User: The target is a cadmium- and lead-responsive transcriptional regulator from Burkholderiales, and the binder is an 87-residue minibinder.

Target: MKIGELAEVAGTAVETIHFYEREKLLPSAATAENNYRVYSTDHIDQLAFIRCCRSLNMTLDEVRSLLSLRESSAKDCAEVNALLDTHIEHVTHRIQELNALLTELQTIRASCSAPKALSECGVLSRLETGSTTSSASTRPQRHIDGAH

Starting binder: GFEYVMRESEALYQQLLALNAVTPQMVARQEELLAQQRELAKNAPSGPPDSHYEDAMEAMYVVLELMKRGDVSESMKAAFRRLLALR

Structure prediction before any mutation:
Amino acid sequence: MKIGELAEVAGTAVETIHFYEREKLLPSAATAENNYRVYSTDHIDQLAFIRCCRSLNMTLDEVRSLLSLRESSAKDCAEVNALLDTHIEHVTHRIQELNALLTELQTIRASCSAPKALSECGVLSRLETGSTTSSASTRPQRHIDGAH
Amino acid sequence: GFEYVMRESEALYQQLLALNAVTPQMVARQEELLAQQRELAKNAPSGPPDSHYEDAMEAMYVVLELMKRGDVSESMKAAFRRLLALR
């Protein structure tokens, strides 16, 4: 099938399919003699699998590893389970970091339990102290990191 | 960092809206920003529950592919809106 048909059936934008090919998450399509790409039902199944893995917050490298293990028919579940255990460990560490951040925010919030003048605000005082002790956390980033 | 890449992406979007056209300089800039975002995604902590760095990389790649076609349609605007929503 052509890429437009694949995009429609898989519910995935053409440009996203190209992205997955570039990232080696999707095998390159065969090229017909007239230079258009030819996709198969295996591409449909693989796009659905990639979507599922990405919904579990797996990184592109983790998805590539899992796809490689699926292609090896001689492998058993032990290697797949090991990859999932590693991902669970990463998620667990991230949960621990978020719990630490939550605790820090709750402590800061508890430093001012009633509305007061801004000059007497325990929340702002604590945030000012925290920000002066970290060299990296003053830069604008979309990174959740309670350790800075 | 990520905030810089997102701010520059918004600036590029405003330039596209003002010109209603894609220039070679805009394509080169998008390629540079995508390369920076790829490095940010590689250096992100392992196993984050929020993989927005790679989602941004995907969205930036979509924008780049549309730019290479000279596309200024609603598809391009939707791609930028998706990208900028990740801020």

Where do they meet?

Model: Mostly along binder helix 3, which lies across target Glu15, His18, Phe19 and Arg22 and reaches Arg54, Thr59 and Leu60. All structures and outcomes here are computed, not measured. Each mutant is compared with its parent, the best design so far.

User: Binder Tyr61 rests against target His18, Phe19 and Arg22. Does Tyr61 to Asp leave predicted binding unchanged?

Model: No, predicted binding goes down, and no reliable pose emerges. A short, charged side chain probably cannot cover this patch as the ring does.

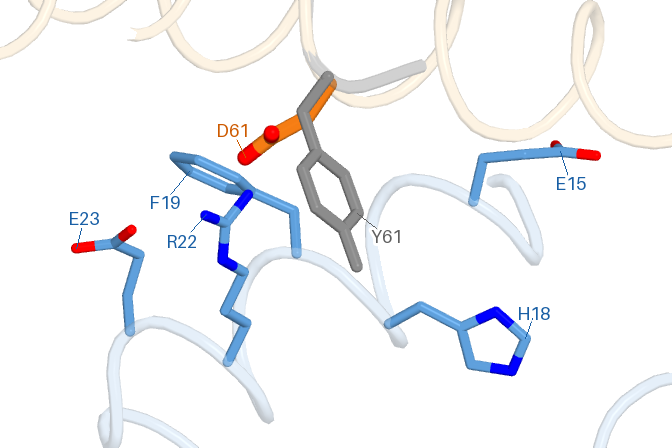
Tyr61 to Asp, overlaid on the parent's pose near target His18, Phe19 and Arg22, with the old side chain gray, the new one orange and target residues blue. Here and below, any dashes link polar atoms that lie close in one sampled model; the text goes by what most predictions agree on, which may be fewer bonds.

User: Binder Val62 touches target Glu15. How would you describe the impact of Val62 to Arg?

Model: Negative, by prediction. The mutant's placement is uncertain. Arginine could pair with glutamate, but may be too bulky here.

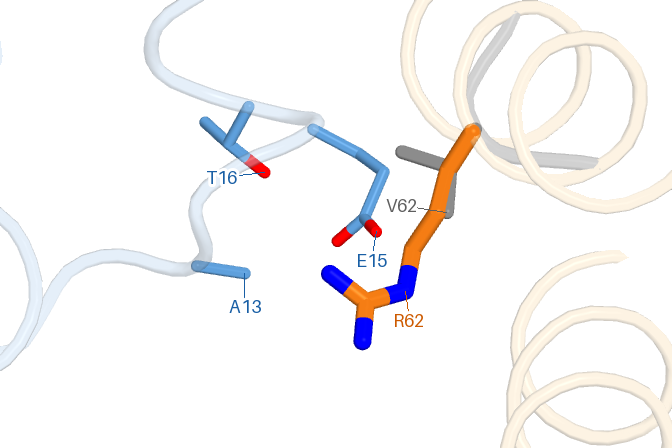
Val62 to Arg on the parent's pose, near target Glu15 and Thr16.

User: Is Tyr61 to Ala, removing the binder's ring from target His18, Phe19 and Arg22, an improvement?

Model: No, a predicted regression, with no dependable pose. Alanine adds no charge, so losing the ring likely explains both Tyr61 results.

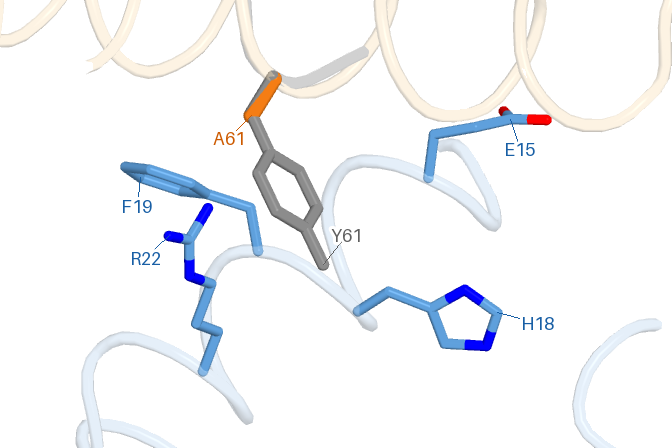
Tyr61 to Ala on the parent's pose, near target His18, Phe19 and Arg22.

User: Glu3, in binder helix 1, lies against target Pro140 and Gln141. In which direction does Glu3 to Met push binding?

Model: Downward, in the prediction. The new contacts are unclear, but a hydrophobic side chain may suit this largely polar stretch less well than an acid.

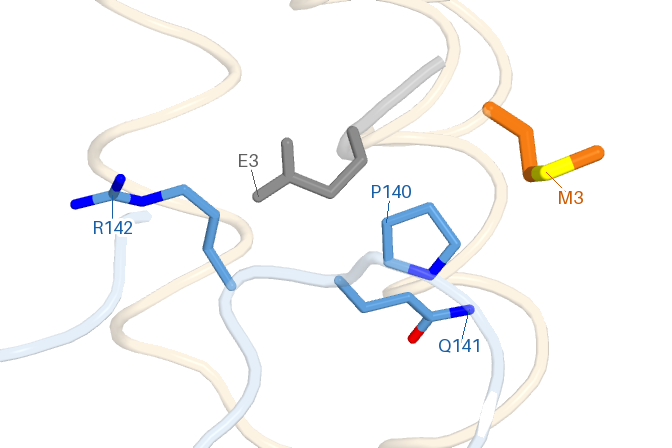
Glu3 to Met on the parent's pose, near target Pro140, Gln141 and Arg142.

User: Gly47, in a binder loop, grazes target His90 and Val91. Would Gly47 to Gln be expected to raise or lower binding?

Model: Lower it, most likely. No convincing pose is predicted. The loop may need glycine's backbone freedom to turn into helix 3.

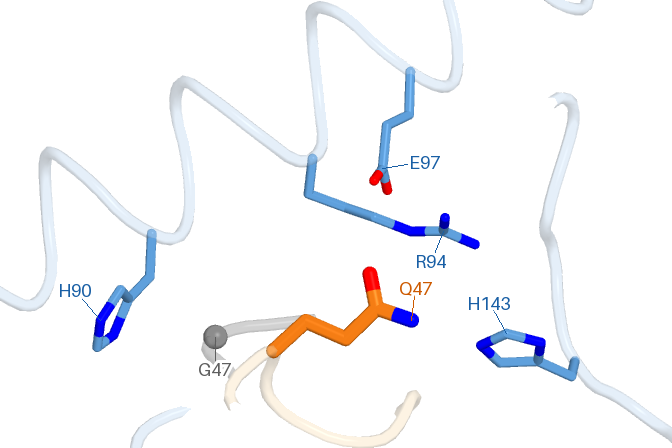
Gly47 to Gln on the parent's pose, near target His90 and Arg94.

User: Glu54, in binder helix 3, forms a salt bridge with target Arg54, touches Thr59 and Leu60, and hydrogen-bonds to Leu60's backbone. Does Glu54 to Ala leave binding unchanged?

Model: No, computed binding falls, and the binder cannot be placed with confidence. Alanine offers neither the charge nor the hydrogen bond, which probably accounts for the loss.

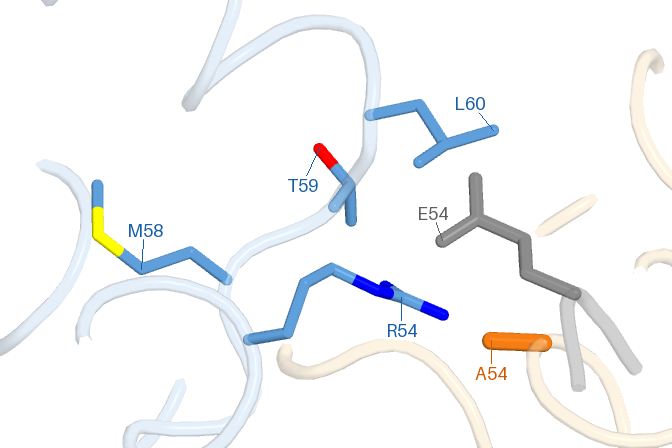
Glu54 to Ala on the parent's pose, near target Arg54, Thr59 and Leu60.

User: Phe2, in binder helix 1, has no lasting target contact. What is the impact of Phe2 to Ser?

Model: Negligible, by prediction. Serine makes none either, so the position seems to lie outside the interface. The starting design remains the parent.

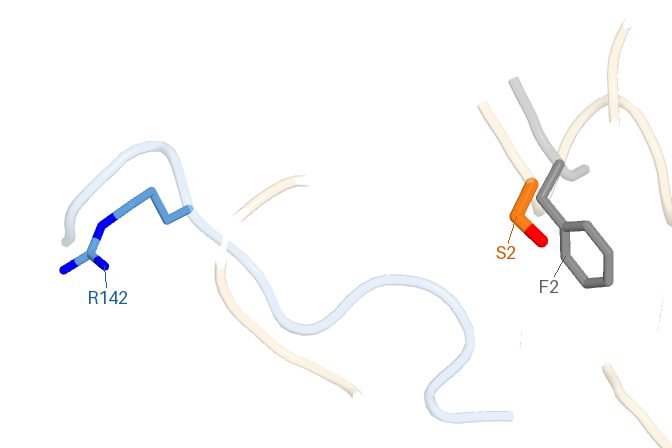
Phe2 to Ser, with target Arg142.

User: Pro49, early in binder helix 3, brushes target Arg94 and Leu98. Is Pro49 to Glu an improvement?

Model: Yes, a predicted improvement, and this mutant becomes the parent. Glu49 rests against target His143, though near the like charge of Glu97, and binder Ser51 gains a hydrogen bond to target Arg54. Replacing the rigid proline may let this end of the helix settle better.

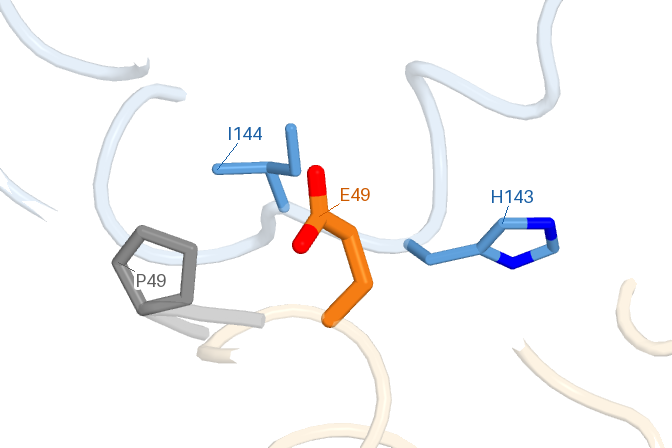
Pro49 to Glu near target His143 and Ile144, with the old binder overlaid on the new pose.

User: Leu86, in binder helix 4, only skims target Asp145. Which way does Leu86 to Arg push binding?

Model: Sharply downward, in the prediction, leaving no trustworthy pose. So faint a contact does not explain so large a loss; leucine may support the binder's own fold.

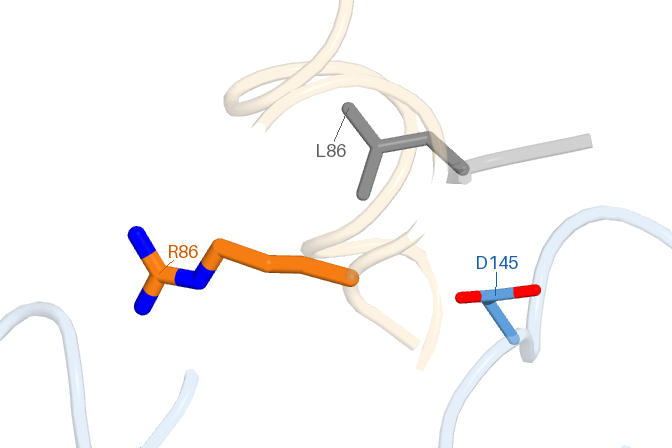
Leu86 to Arg on the parent's pose, near target Asp145.

User: Ser51, in binder helix 3, hydrogen-bonds to target Arg54 and touches Asn57. Should Ser51 to Phe raise or lower binding relative to the parent?

Model: It is expected to lower it greatly, and the pose is unresolved. Phenylalanine lacks serine's hydroxyl and is probably too large for the space.

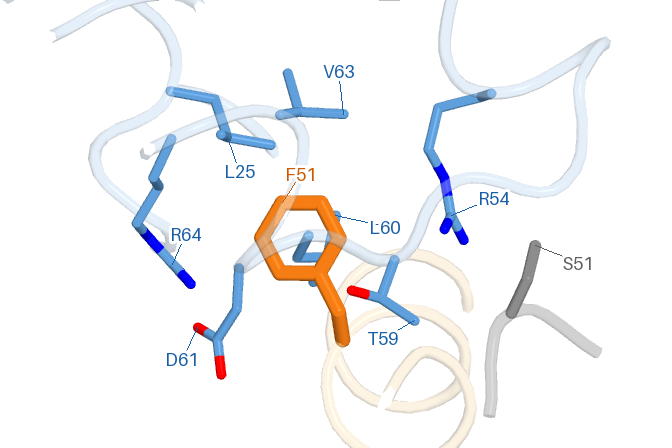
Ser51 to Phe on the parent's pose, near target Arg54, Thr59 and Leu60.

User: Glu58, midway along binder helix 3, touches target Phe19 and hydrogen-bonds to Tyr20. Does Glu58 to Leu leave binding unchanged?

Model: No, predicted binding drops steeply, with no clear placement. Leucine might pack against a ring but cannot accept the tyrosine's hydrogen bond, which suggests that this polar contact matters.

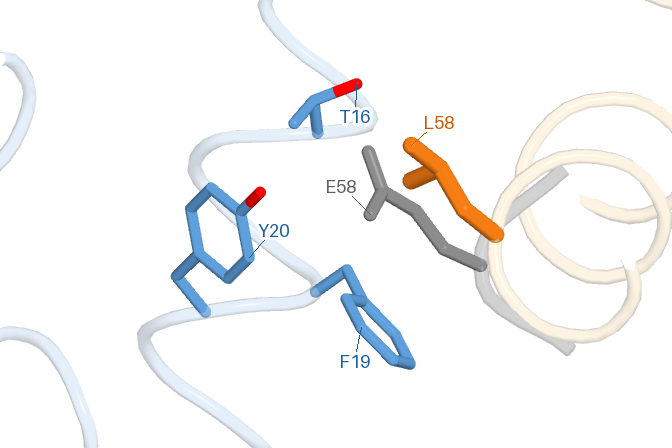
Glu58 to Leu on the parent's pose, near target Thr16, Phe19 and Tyr20.

User: Binder Glu49 touches target His143 and sits near Glu97. How would you describe the impact of Glu49 to Lys?

Model: Negligible in the prediction, so Glu49 stays. Lysine holds no consistent target contact. The earlier gain therefore seems to owe more to losing proline than to adding an acid.

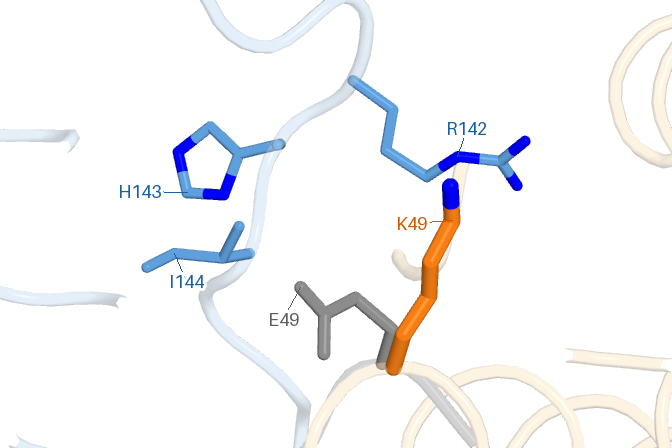
Glu49 to Lys, with target Arg142, His143 and Ile144.

User: Does Ser51 to Tyr, replacing the binder serine that meets target Arg54 and Asn57, improve binding?

Model: No, it is a large predicted regression. Tyrosine still touches Asn57, but the hydrogen bond to Arg54 disappears and the binder shifts. Both aromatic changes point to a lack of room, with or without a hydroxyl.

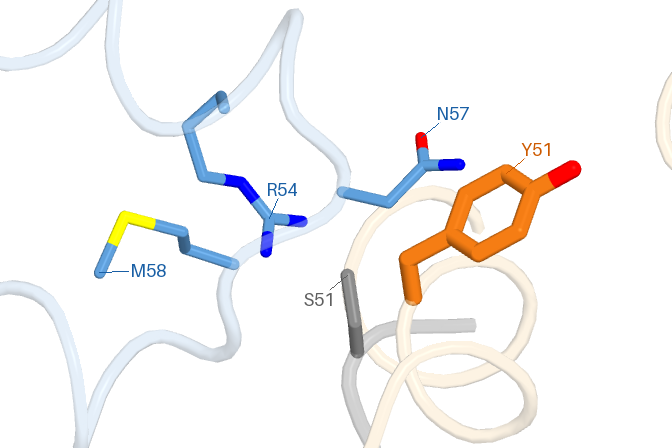
Ser51 to Tyr, with target Arg54, Asn57 and Met58.

User: Leu66, late in binder helix 3, lies against target Glu15. In which direction does Leu66 to Arg push binding?

Model: Upward, by prediction, and the change is carried forward. Arginine keeps the packing and adds a salt bridge to Glu15, which apparently outweighs a lost contact between binder Pro48 and target His90. Position 66 may have room for arginine that position 62 lacks.

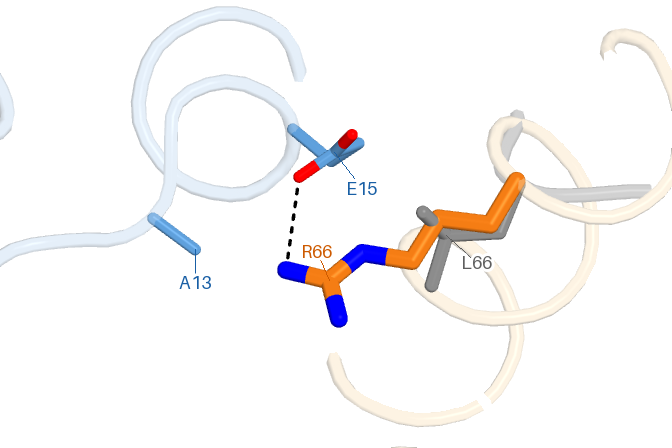
Leu66 to Arg, with target Ala13 and Glu15.

User: Asp50, early in binder helix 3, touches target Thr59. Would Asp50 to Lys raise or lower binding?

Model: It is expected to raise it, making this mutant the parent. Lysine still touches Thr59. Binder Pro48 regains target His90, while binder Ser51 adds contact with Thr59 and a hydrogen bond to target Asn57's backbone. A positive charge may sit better near target Asp61, although no salt bridge is seen.

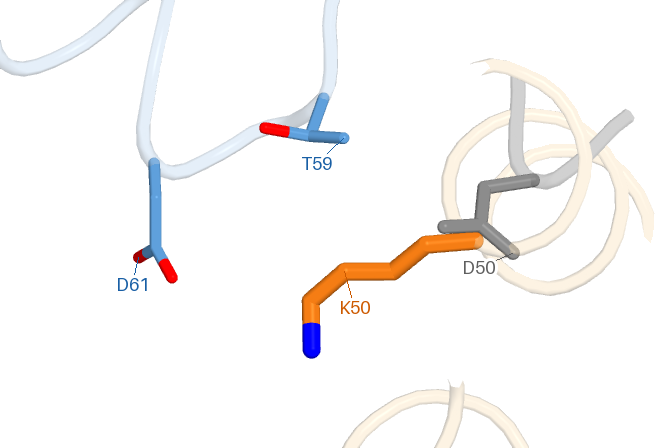
Asp50 to Lys, with target Thr59 and Asp61.

User: Leu16, in binder helix 1, sits away from the target. Does Leu16 to Met leave binding unchanged?

Model: Yes, predicted binding is about the same, and the parent stays. Methionine also makes no lasting contact and is probably a fair hydrophobic substitute.

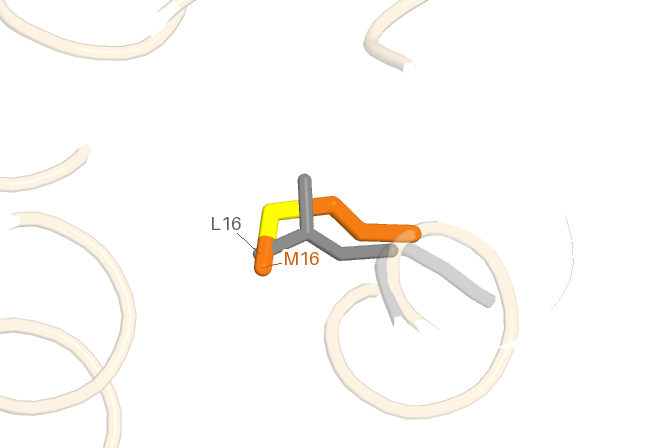
Leu16 to Met, with no target residue close enough to show.

User: His52, in binder helix 3, rests against target His143. What is the impact of His52 to Arg?

Model: Negligible, as modelled, so His52 stays. Arginine finds no regular partner, suggesting that the His143 contact contributes little.

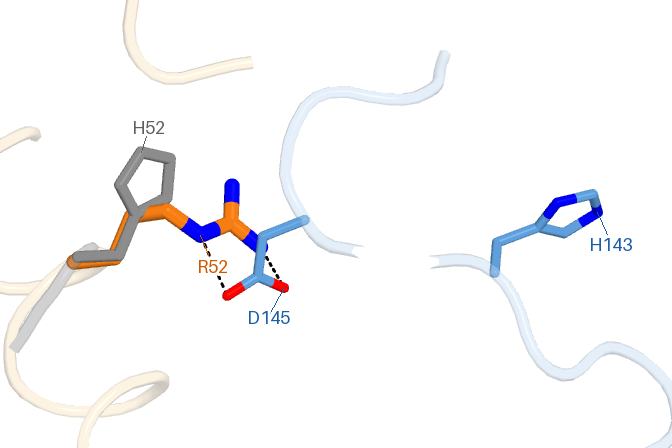
His52 to Arg, with target His143 and Asp145.

User: Glu74, in binder helix 4, has no persistent target contact. Is Glu74 to Ser an improvement?

Model: No, predicted binding is neither better nor worse, and the change is not kept. Serine is likewise out of the target's reach, which probably explains it.

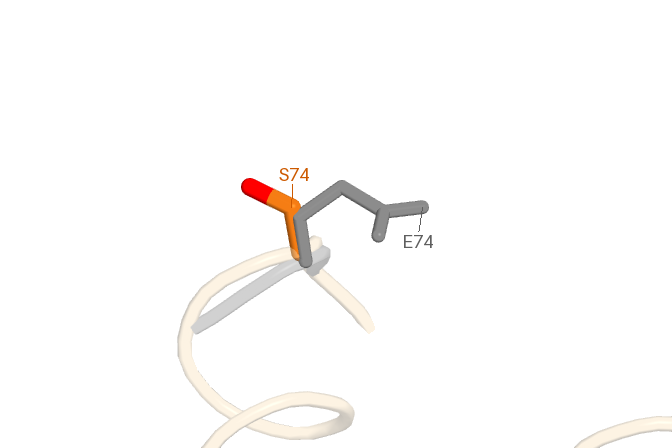
Glu74 to Ser, with no target residue close enough to show.

User: In the current parent, binder Glu49 touches and hydrogen-bonds to target Gln141. Which way does Glu49 to Ser push binding?

Model: Nowhere much; computed binding stays put, and Glu49 remains. Serine only grazes target Arg94. With both lysine and serine matching glutamate, the particular contacts here appear dispensable.

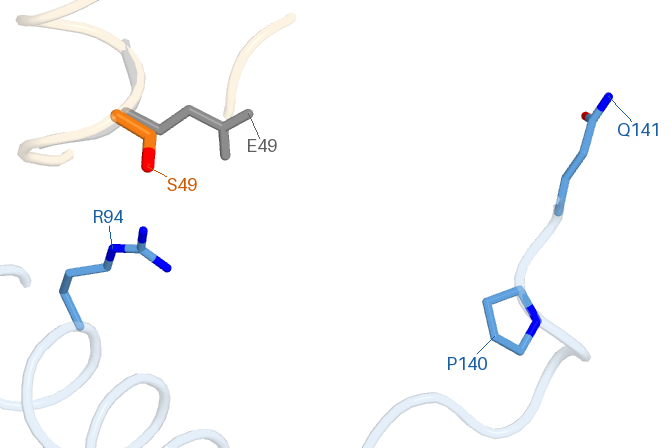
Glu49 to Ser, with target Arg94, Pro140 and Gln141.

User: Which design is best overall?

Model: The one combining Pro49 to Glu, Leu66 to Arg and Asp50 to Lys. It is predicted to bind far better than the start, with a confidently modelled interface.

Its sequence: GFEYVMRESEALYQQLLALNAVTPQMVARQEELLAQQRELAKNAPSGPEKSHYEDAMEAMYVVLERMKRGDVSESMKAAFRRLLALR

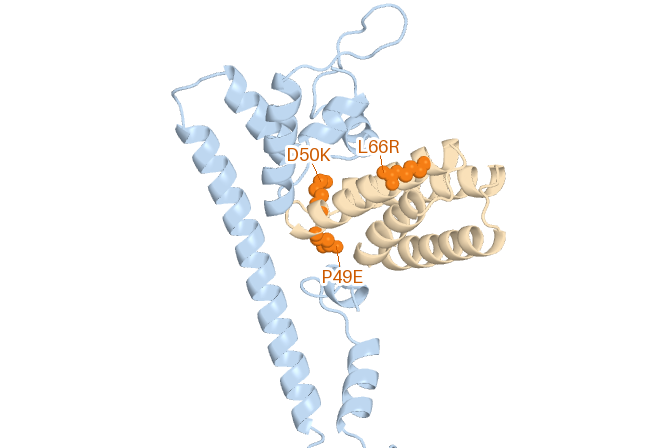
The whole final complex, with the target pale blue, the binder pale orange and the side chains that differ from the start as orange spheres.

User: What does this target want from a binder?

Model: The predictions favor one helix carrying most of the interface. At its start, they favor a small hydrogen-bonding residue, binder Ser51, against target Arg54 and Asn57, with lysine over aspartate at 50 and something other than proline at 49. Next come two acids: binder Glu54 for target Arg54 and the Leu60 backbone, and binder Glu58 for target Thr16 and Tyr20. An aromatic ring at binder 61 covers target His18, Phe19 and Arg22, and arginine at binder 66 pairs with target Glu15. Binder Asp55, Met57 and Arg69 also meet the target, but no mutant tests their worth.

The predictions disfavor bulky rings at binder 51, arginine at 62, and removal of the ring at 61 or the acids at 54 and 58. Beyond that helix, they favor keeping binder Glu3, which pairs with target Arg142 in the best design, along with binder Gly47 and Leu86, where light target contact does not make a change safe.